Reading a Minibinder's Interface with a Pentapeptide Repeat Protein

The surface this binder covers is a strip of neighbouring loops on a pentapeptide repeat protein from the Terrabacteria group, mixing acidic and small polar side chains with exposed backbone and a little hydrophobic surface. All structures and binding outcomes here are computed predictions, not laboratory observations.

Target sequence: MKKLQILQAYASGQRDFQQAALHQADLEEVNLQQANLSSADLSSADLSHANLSGANLSRANLSNADLTNADLRSADLSEVNLIGANLSGAKLGRANLFQADLRSAILTDADFTGANLEDVDLSGADLSGTNLRTAELSKAASSHGVSRRWVSWSGH

Starting binder, 85 residues: GEEEVRKFLAGALEIRSNNIKRMIDNGILKSLEEIESLIDSIMFMIKRKLRKRGVSEEEAKRKVKKLYRELRERILEYLEERAKQ

A model of the two together, with the target as the first chain:
Amino acid sequence: MKKLQILQAYASGQRDFQQAALHQADLEEVNLQQANLSSADLSSADLSHANLSGANLSRANLSNADLTNADLRSADLSEVNLIGANLSGAKLGRANLFQADLRSAILTDADFTGANLEDVDLSGADLSGTNLRTAELSKAASSHGVSRRWVSWSGH
Amino acid sequence: GEEEVRKFLAGALEIRSNNIKRMIDNGILKSLEEIESLIDSIMFMIKRKLRKRGVSEEEAKRKVKKLYRELRERILEYLEERAKQ
């Protein structure tokens, strides 16, 4: 689905983009707040600077996506695949990341204020400049038999 | 401008090389073929971003080809260093 097509549908009031095929889509700076993108294939998509606040992205594939400076506040990111995704500077306040896979994600300067990080896999993630505390990180990767590894606060 | 493009590409090289090294260490990338496929996907995205910044198609192709080689070289050096351990 091309950028113009999704923007026109959204402007007409469409909010349901469940299971959309958006691999490598150019969605830079789009406004898709409150959209249902659950189970969408957004792998390697450009979502930099996008407004996804309140969106349902549960179970979506966002592996290797560019989410730099995206607004994901209050988004449902439960069970999302964010492996290798770039979330540098992203706003994730009050986002639901329950059981999200963030292995090797770039999370530099991301804001997780109030986010649900229960059972998140953060193995190999770059957390430098984030507002995460040790207690919040201790809840990561605790319940599904995945190998848990502390990620460095220094971003190495 | 040309300075902004240069800074963008230098940052991309640094961020992506470190990220790919972490994916290798974490077992996500297990073969050179997987690494090169990921680098190709990255180059596709970067070329599109360069075009949006006003870089011509020809120049964007040259810049990503150079970036591909630089990134691949860093990763191959990393794999060589890893093999010594």

The binder's first helix lies by target Gly84, Ser104 and Ile106, and its second by target Gln24, Ser44 and Asn64. Substitutions are always in the binder. Each mutant is built on the running best, initially the starting binder, and replaces it only by outperforming it.

1. What follows from leucine in place of Ile15, arginine in place of Lys30 and Ile42, and glutamate in place of Ser41? Result: The mutant outperforms the start in silico and becomes the running best. Leu15 settles against target Ile106, while Glu41 and Arg42 hydrogen-bond to target Ser44 and Asn64, plausibly helped by their longer reach. Arg30 makes no steady contact. Binder Arg22 trades a bond to target Gly124 for a salt bridge with target Asp126.

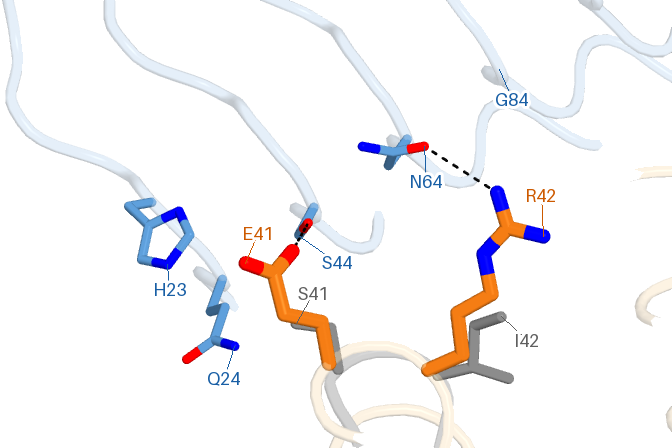
Glutamate in place of Ser41 and arginine in place of Ile42 near target Ser44 and Asn64, with old side chains gray, new ones orange and target residues blue. Throughout, dashed lines are the polar contacts of just the one model drawn; the description keeps to bonds found in a majority of the models.

2. What about tyrosine in place of Met23, glutamate in place of Asn26 and threonine in place of Tyr78? Result: In silico, this underperforms by far. Tyr23 bonds to target Asn64, Ile83 and Gly84, and Glu26 exchanges a bond to target Ser123 for a salt bridge with target Arg149. Position 78 stays off the interface. These contacts do not explain the loss.

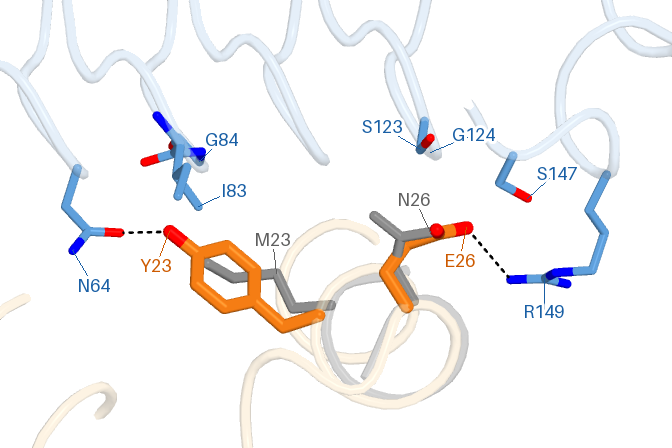
Tyrosine in place of Met23 and glutamate in place of Asn26, near target Asn64 and Arg149.

3. How does tryptophan in place of Leu15 fare with threonine in place of Asp25, glutamine in place of Ile28 and histidine in place of Lys49? Result: It underperforms heavily in silico, with no reliable binding arrangement. Loop residue Ile28 had rested on target Ile83 and Arg103, and Lys49 had paired with target Asp46 and Asp66, a job that mostly neutral histidine probably does poorly.

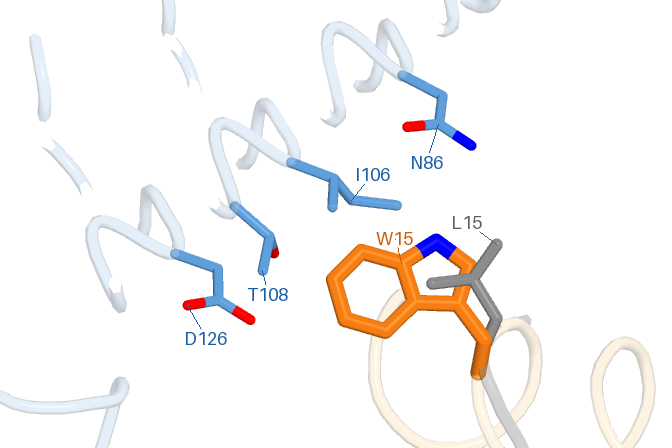
Tryptophan in place of Leu15, overlaid on the earlier pose near target Asn86 and Ile106.

4. What comes of leucine in place of Asn26, tryptophan in place of Leu38, and tyrosine in place of Arg48 and Lys49? Result: The mutant greatly underperforms in silico, and the binder shifts. Tyr48 bonds to target Asp26 and Trp38 reaches target Ile83, but Leu26 loses the bond to target Ser123 and Tyr49 forms no salt bridges. Removing positive charge beside an acidic patch may be costly.

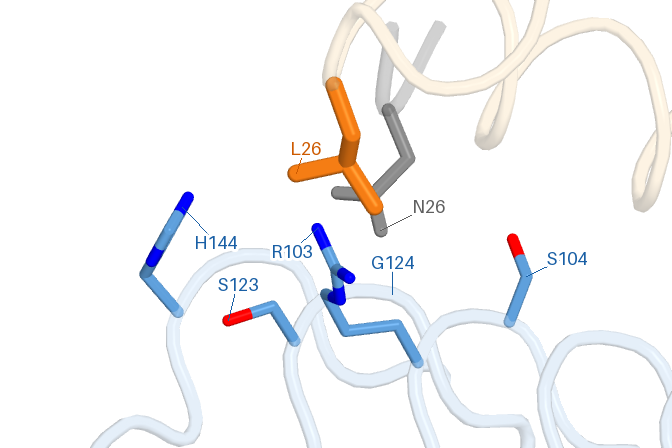
Leucine in place of Asn26, near target Ser123 and Gly124.

5. What about phenylalanine in place of Arg22, tyrosine in place of Asn26, serine in place of Glu41 and asparagine in place of Lys52? Result: In silico it underperforms sharply. Ser41 still bonds to target Ser44 and Tyr26 lies against target His144, but Phe22 gives up target Asp126. Asn52 offers only a hydrogen bond to target Glu28, where lysine had salt bridges with target Asp26 and Glu28.

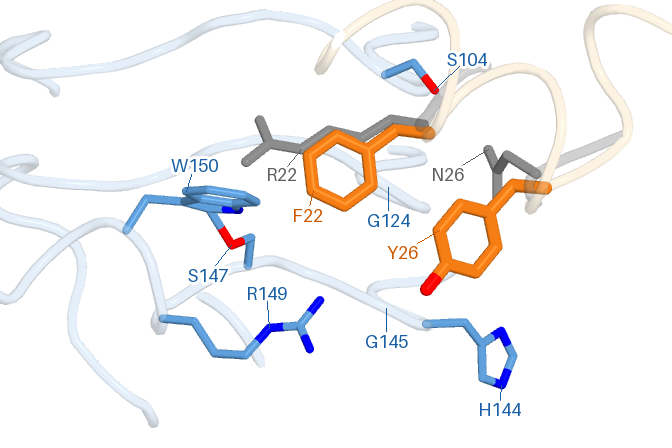
Phenylalanine in place of Arg22 and tyrosine in place of Asn26, near target Gly124 and His144.

6. How do lysine in place of Leu15, tryptophan in place of Phe44 and tyrosine in place of Arg48 fare? Result: They underperform badly in silico, leaving the complex uncertain. Leu15 had covered target Ile106, a hydrophobic partner unlikely to suit a charge, while Phe44 and Arg48 had both engaged target Gln24.

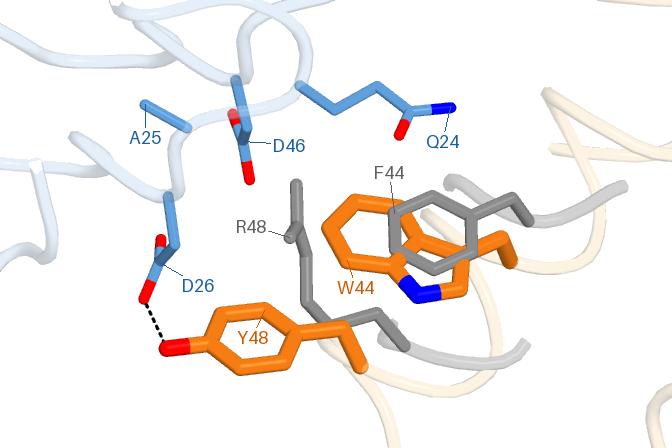
Tryptophan in place of Phe44 and tyrosine in place of Arg48, near target Gln24 and Asp26.

7. What follows from tyrosine in place of Asn19, glutamate in place of Arg42, and arginine in place of Lys49 and Lys52? Result: The mutant underperforms by far in silico and cannot be placed with confidence. The arginines preserve charge, but tyrosine may crowd the spot where Asn19 bonded to target Ser104, and Glu42 reverses the charge facing target Asn64.

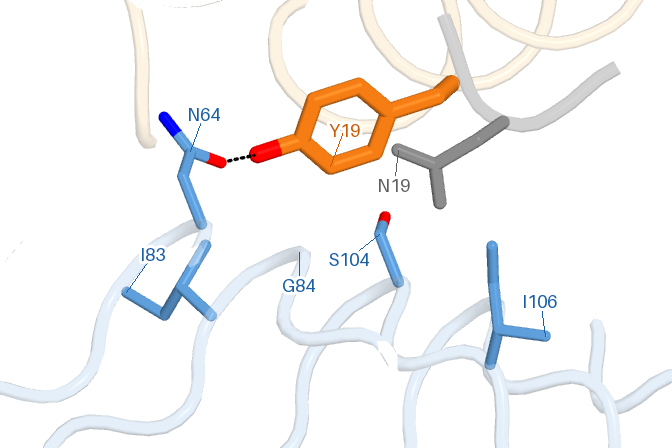
Tyrosine in place of Asn19, near target Ser104 and Ile106.

8. What about arginine in place of Asn19, tyrosine in place of Met23 and Asn26, and leucine in place of Asp25? Result: This combination greatly underperforms in silico, without a dependable pose. Three larger side chains now occupy the first helix's face toward target Gly84, Ser104 and Ser123, so crowding is a possible cause.

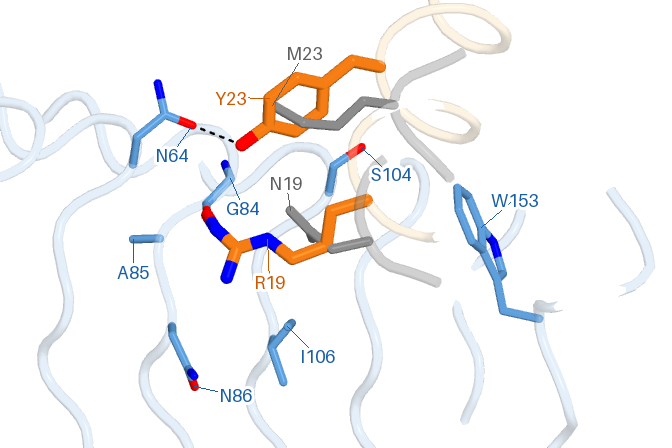
Arginine in place of Asn19 and tyrosine in place of Met23, near target Gly84 and Ser104.

9. What comes of valine in place of Ile28, lysine in place of Glu41 and tryptophan in place of Met45? Result: In silico the mutant underperforms severely, and its position is unresolved. Flexible Met45 had fitted against target Ser44 and Asp66, where a broad ring may not, and Glu41 had bonded to that same serine.

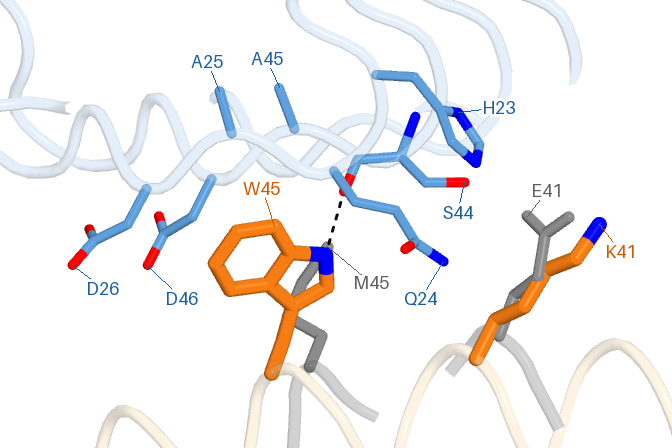
Lysine in place of Glu41 and tryptophan in place of Met45, near target Ser44 and Asp46.

10. How does leucine in place of Asn19 fare with glycine in place of Arg22, tyrosine in place of Asp25 and asparagine in place of Arg48? Result: It underperforms by a wide margin in silico. Leu19 touches target Ser104 and Ile106, but its side chain cannot hydrogen-bond. Gly22 loses target Asp126, and the shorter Asn48 loses target Gln24 and Asp26.

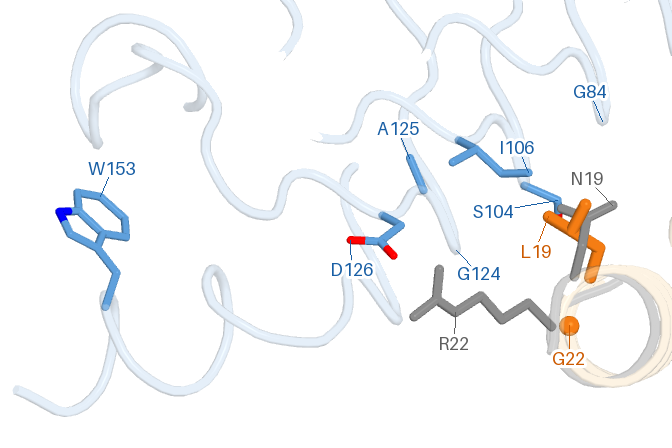
Leucine in place of Asn19 and glycine in place of Arg22, near target Ser104 and Asp126.

11. What about tryptophan in place of Asn19, threonine in place of Met23 and Arg48, and arginine in place of Lys52? Result: The mutant underperforms heavily in silico, and no trustworthy complex emerges. Tryptophan may be too bulky beside target Ser104, and threonine too short to reach the backbone of target Gln24 as Arg48 did.

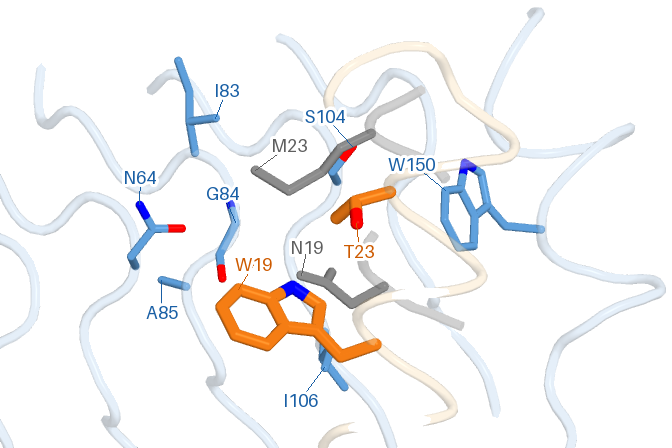
Tryptophan in place of Asn19 and threonine in place of Met23, near target Gly84 and Ser104.

12. What follows from histidine in place of Arg22, tyrosine in place of Arg42, glycine in place of Met45 and serine in place of Tyr78? Result: In silico, it greatly underperforms. His22 loses target Asp126, Tyr42 only grazes target Asn64, and Gly45 leaves target Ser44 and Asp66. Glycine could also loosen the second helix.

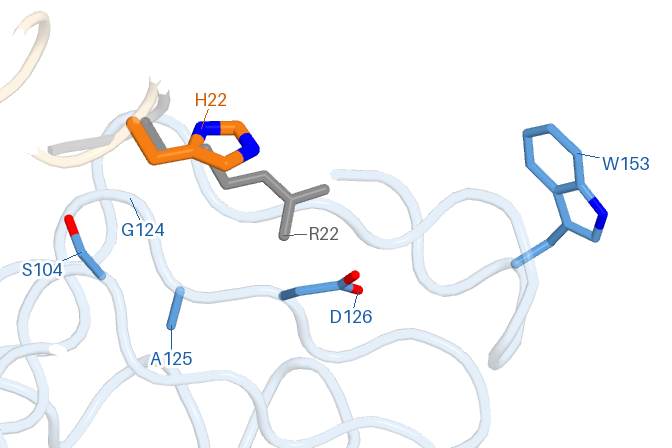
Histidine in place of Arg22, near target Ser104 and Asp126.

13. What comes of tyrosine in place of Leu15, tryptophan in place of Arg22, and glutamate in place of Asp25 and Lys49? Result: They underperform by far in silico, with no convincing pose. Glu49 puts a negative charge where lysine met target Asp46 and Asp66, making repulsion a reasonable suspect.

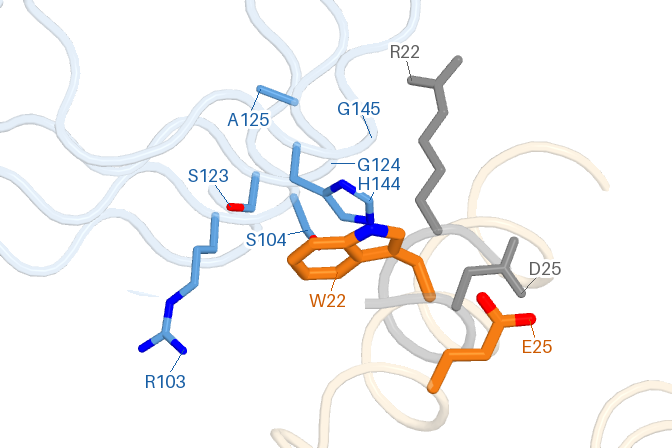
Tryptophan in place of Arg22 and glutamate in place of Asp25, near target Ser104 and Gly124.

14. How do glutamate in place of Arg16, leucine in place of Arg48 and histidine in place of Tyr78 fare? Result: The mutant underperforms sharply in silico. Only Arg48 had steady contacts, and leucine keeps neither its bond to target Gln24 nor its contact with target Asp26. Binder Asn19 also loses its bond to target Ser104.

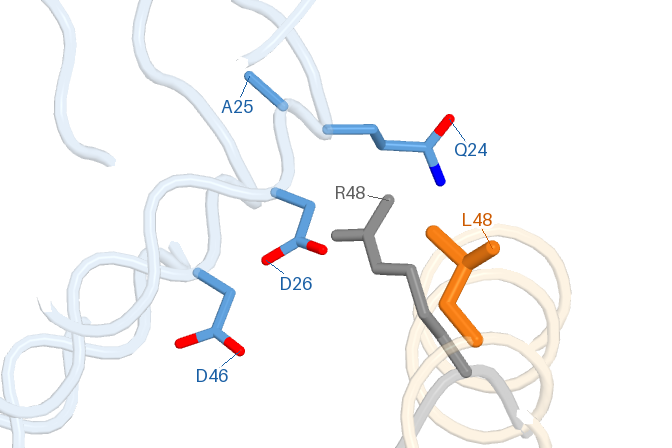
Leucine in place of Arg48, near target Gln24 and Asp26.

15. What about glutamate in place of Asp25, asparagine in place of Ile28 and phenylalanine in place of Leu38? Result: In silico this underperforms badly. Phe38 still meets target Asn64, but Asn28 trades packing against target Ile83 and Arg103 for a bond to target Ser104, possibly a poor exchange. Binder Arg42 loses its bond to target Asn64.

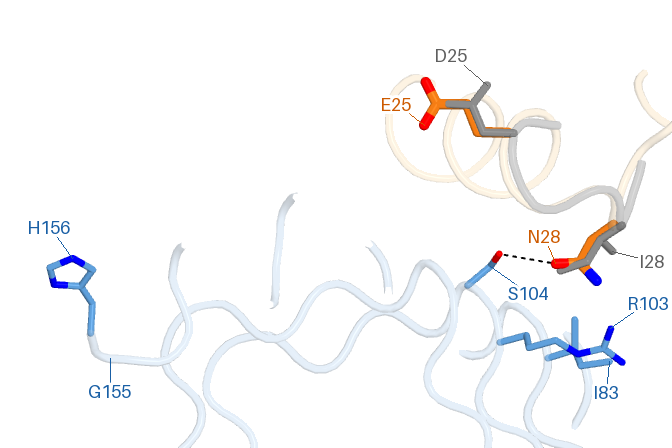
Glutamate in place of Asp25 and asparagine in place of Ile28, near target Ile83 and Arg103.

16. What follows from glutamine in place of Leu15, valine in place of Ile28, serine in place of Glu41 and tyrosine in place of Phe44? Result: The mutant underperforms by far in silico. Gln15 and Ser41 add bonds to target Asn86 and Gln24, but Val28 loses target Arg103 and Tyr44 merely brushes target Gln24. Lost packing may outweigh the added bonds.

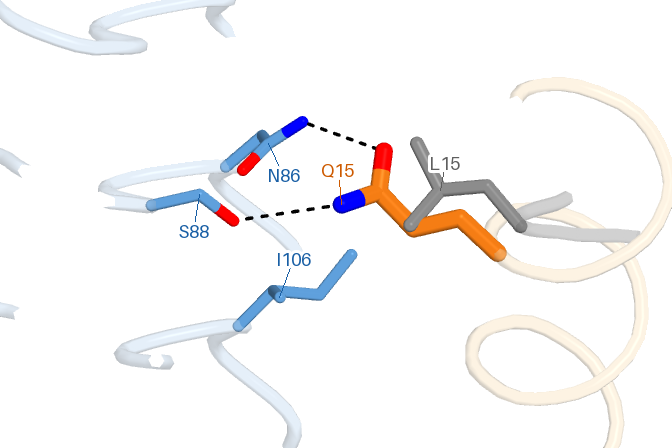
Glutamine in place of Leu15, near target Asn86 and Ile106.

17. What comes of glutamine in place of Asn19 and Arg22, and glutamate in place of Lys61? Result: This outperforms the running best in silico and replaces it. Gln19, one carbon longer than asparagine, bonds to the backbones of both target Gly84 and Ser104, a plausible source of the gain. Gln22 drops the salt bridge with target Asp126, which therefore seems dispensable. Glu61 is off the interface.

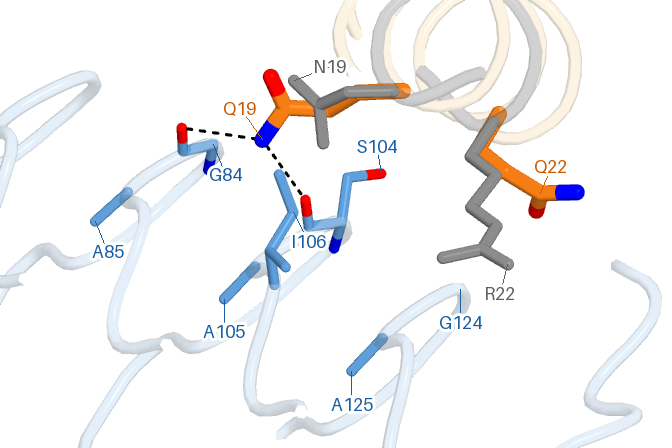
Glutamine in place of Asn19 and Arg22, near target Gly84, Ser104 and Gly124.

18. How does methionine in place of Arg16 fare with glycine in place of Asn26, and lysine in place of Ser37 and Glu70? Result: In silico it outperforms the running best and is carried forward. None of the new residues makes steady contact, and Gly26 surrenders bonds to target Ser104 and Ser123, so contacts leave the gain unexplained.

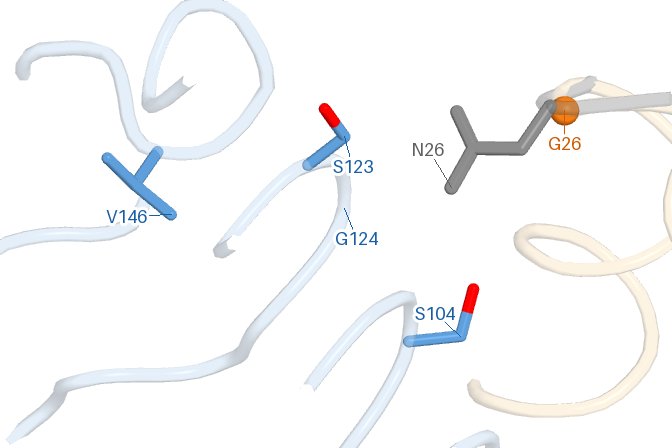
Glycine in place of Asn26, near target Ser104 and Ser123.

The overall best carries the substitutions of mutants 1, 17 and 18. It far outperforms the start in silico, with a confidently predicted interface.

Final binder: GEEEVRKFLAGALELMSNQIKQMIDGGILRSLEEIEKLIDERMFMIKRKLRKRGVSEEEAERKVKKLYRKLRERILEYLEERAKQ

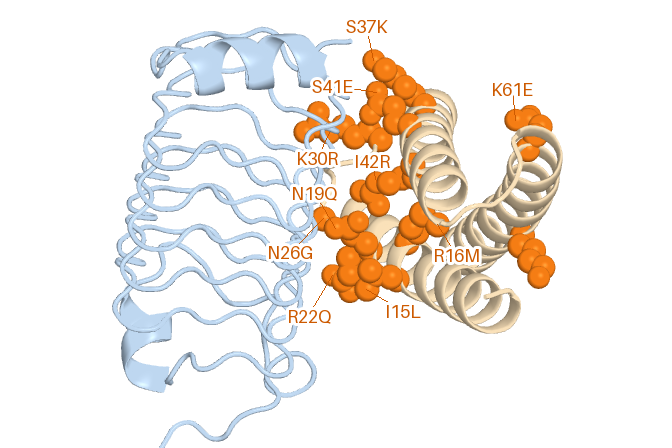
The final complex, target pale blue and binder pale orange, with side chains that differ from the start as orange spheres.

Because substitutions came in groups, each position's role is inferred. On the binder's first helix, the predictions favor Leu15 against target Ile106, Met23 against target Gly84, and a slim polar Gln19 bridging the backbones of target Gly84 and Ser104. In the loop, they favor hydrophobic Ile28 on target Ile83 and Arg103.

On the second helix, they favor Leu38, Phe44 and Met45 for packing, with Glu41 and Arg42 bonding to target Ser44 and Asn64. Long, positive Arg48, Lys49 and Lys52 suit the acidic patch of target Asp26, Glu28, Asp46 and Asp66, although Lys52 also sits near target Lys3. Binder positions 22 and 26 appear to need no strong contact. The predictions weigh against aromatic rings at binder positions 15, 19 and 23, against changing Ile28, and against removing the positive charges that face the acidic patch.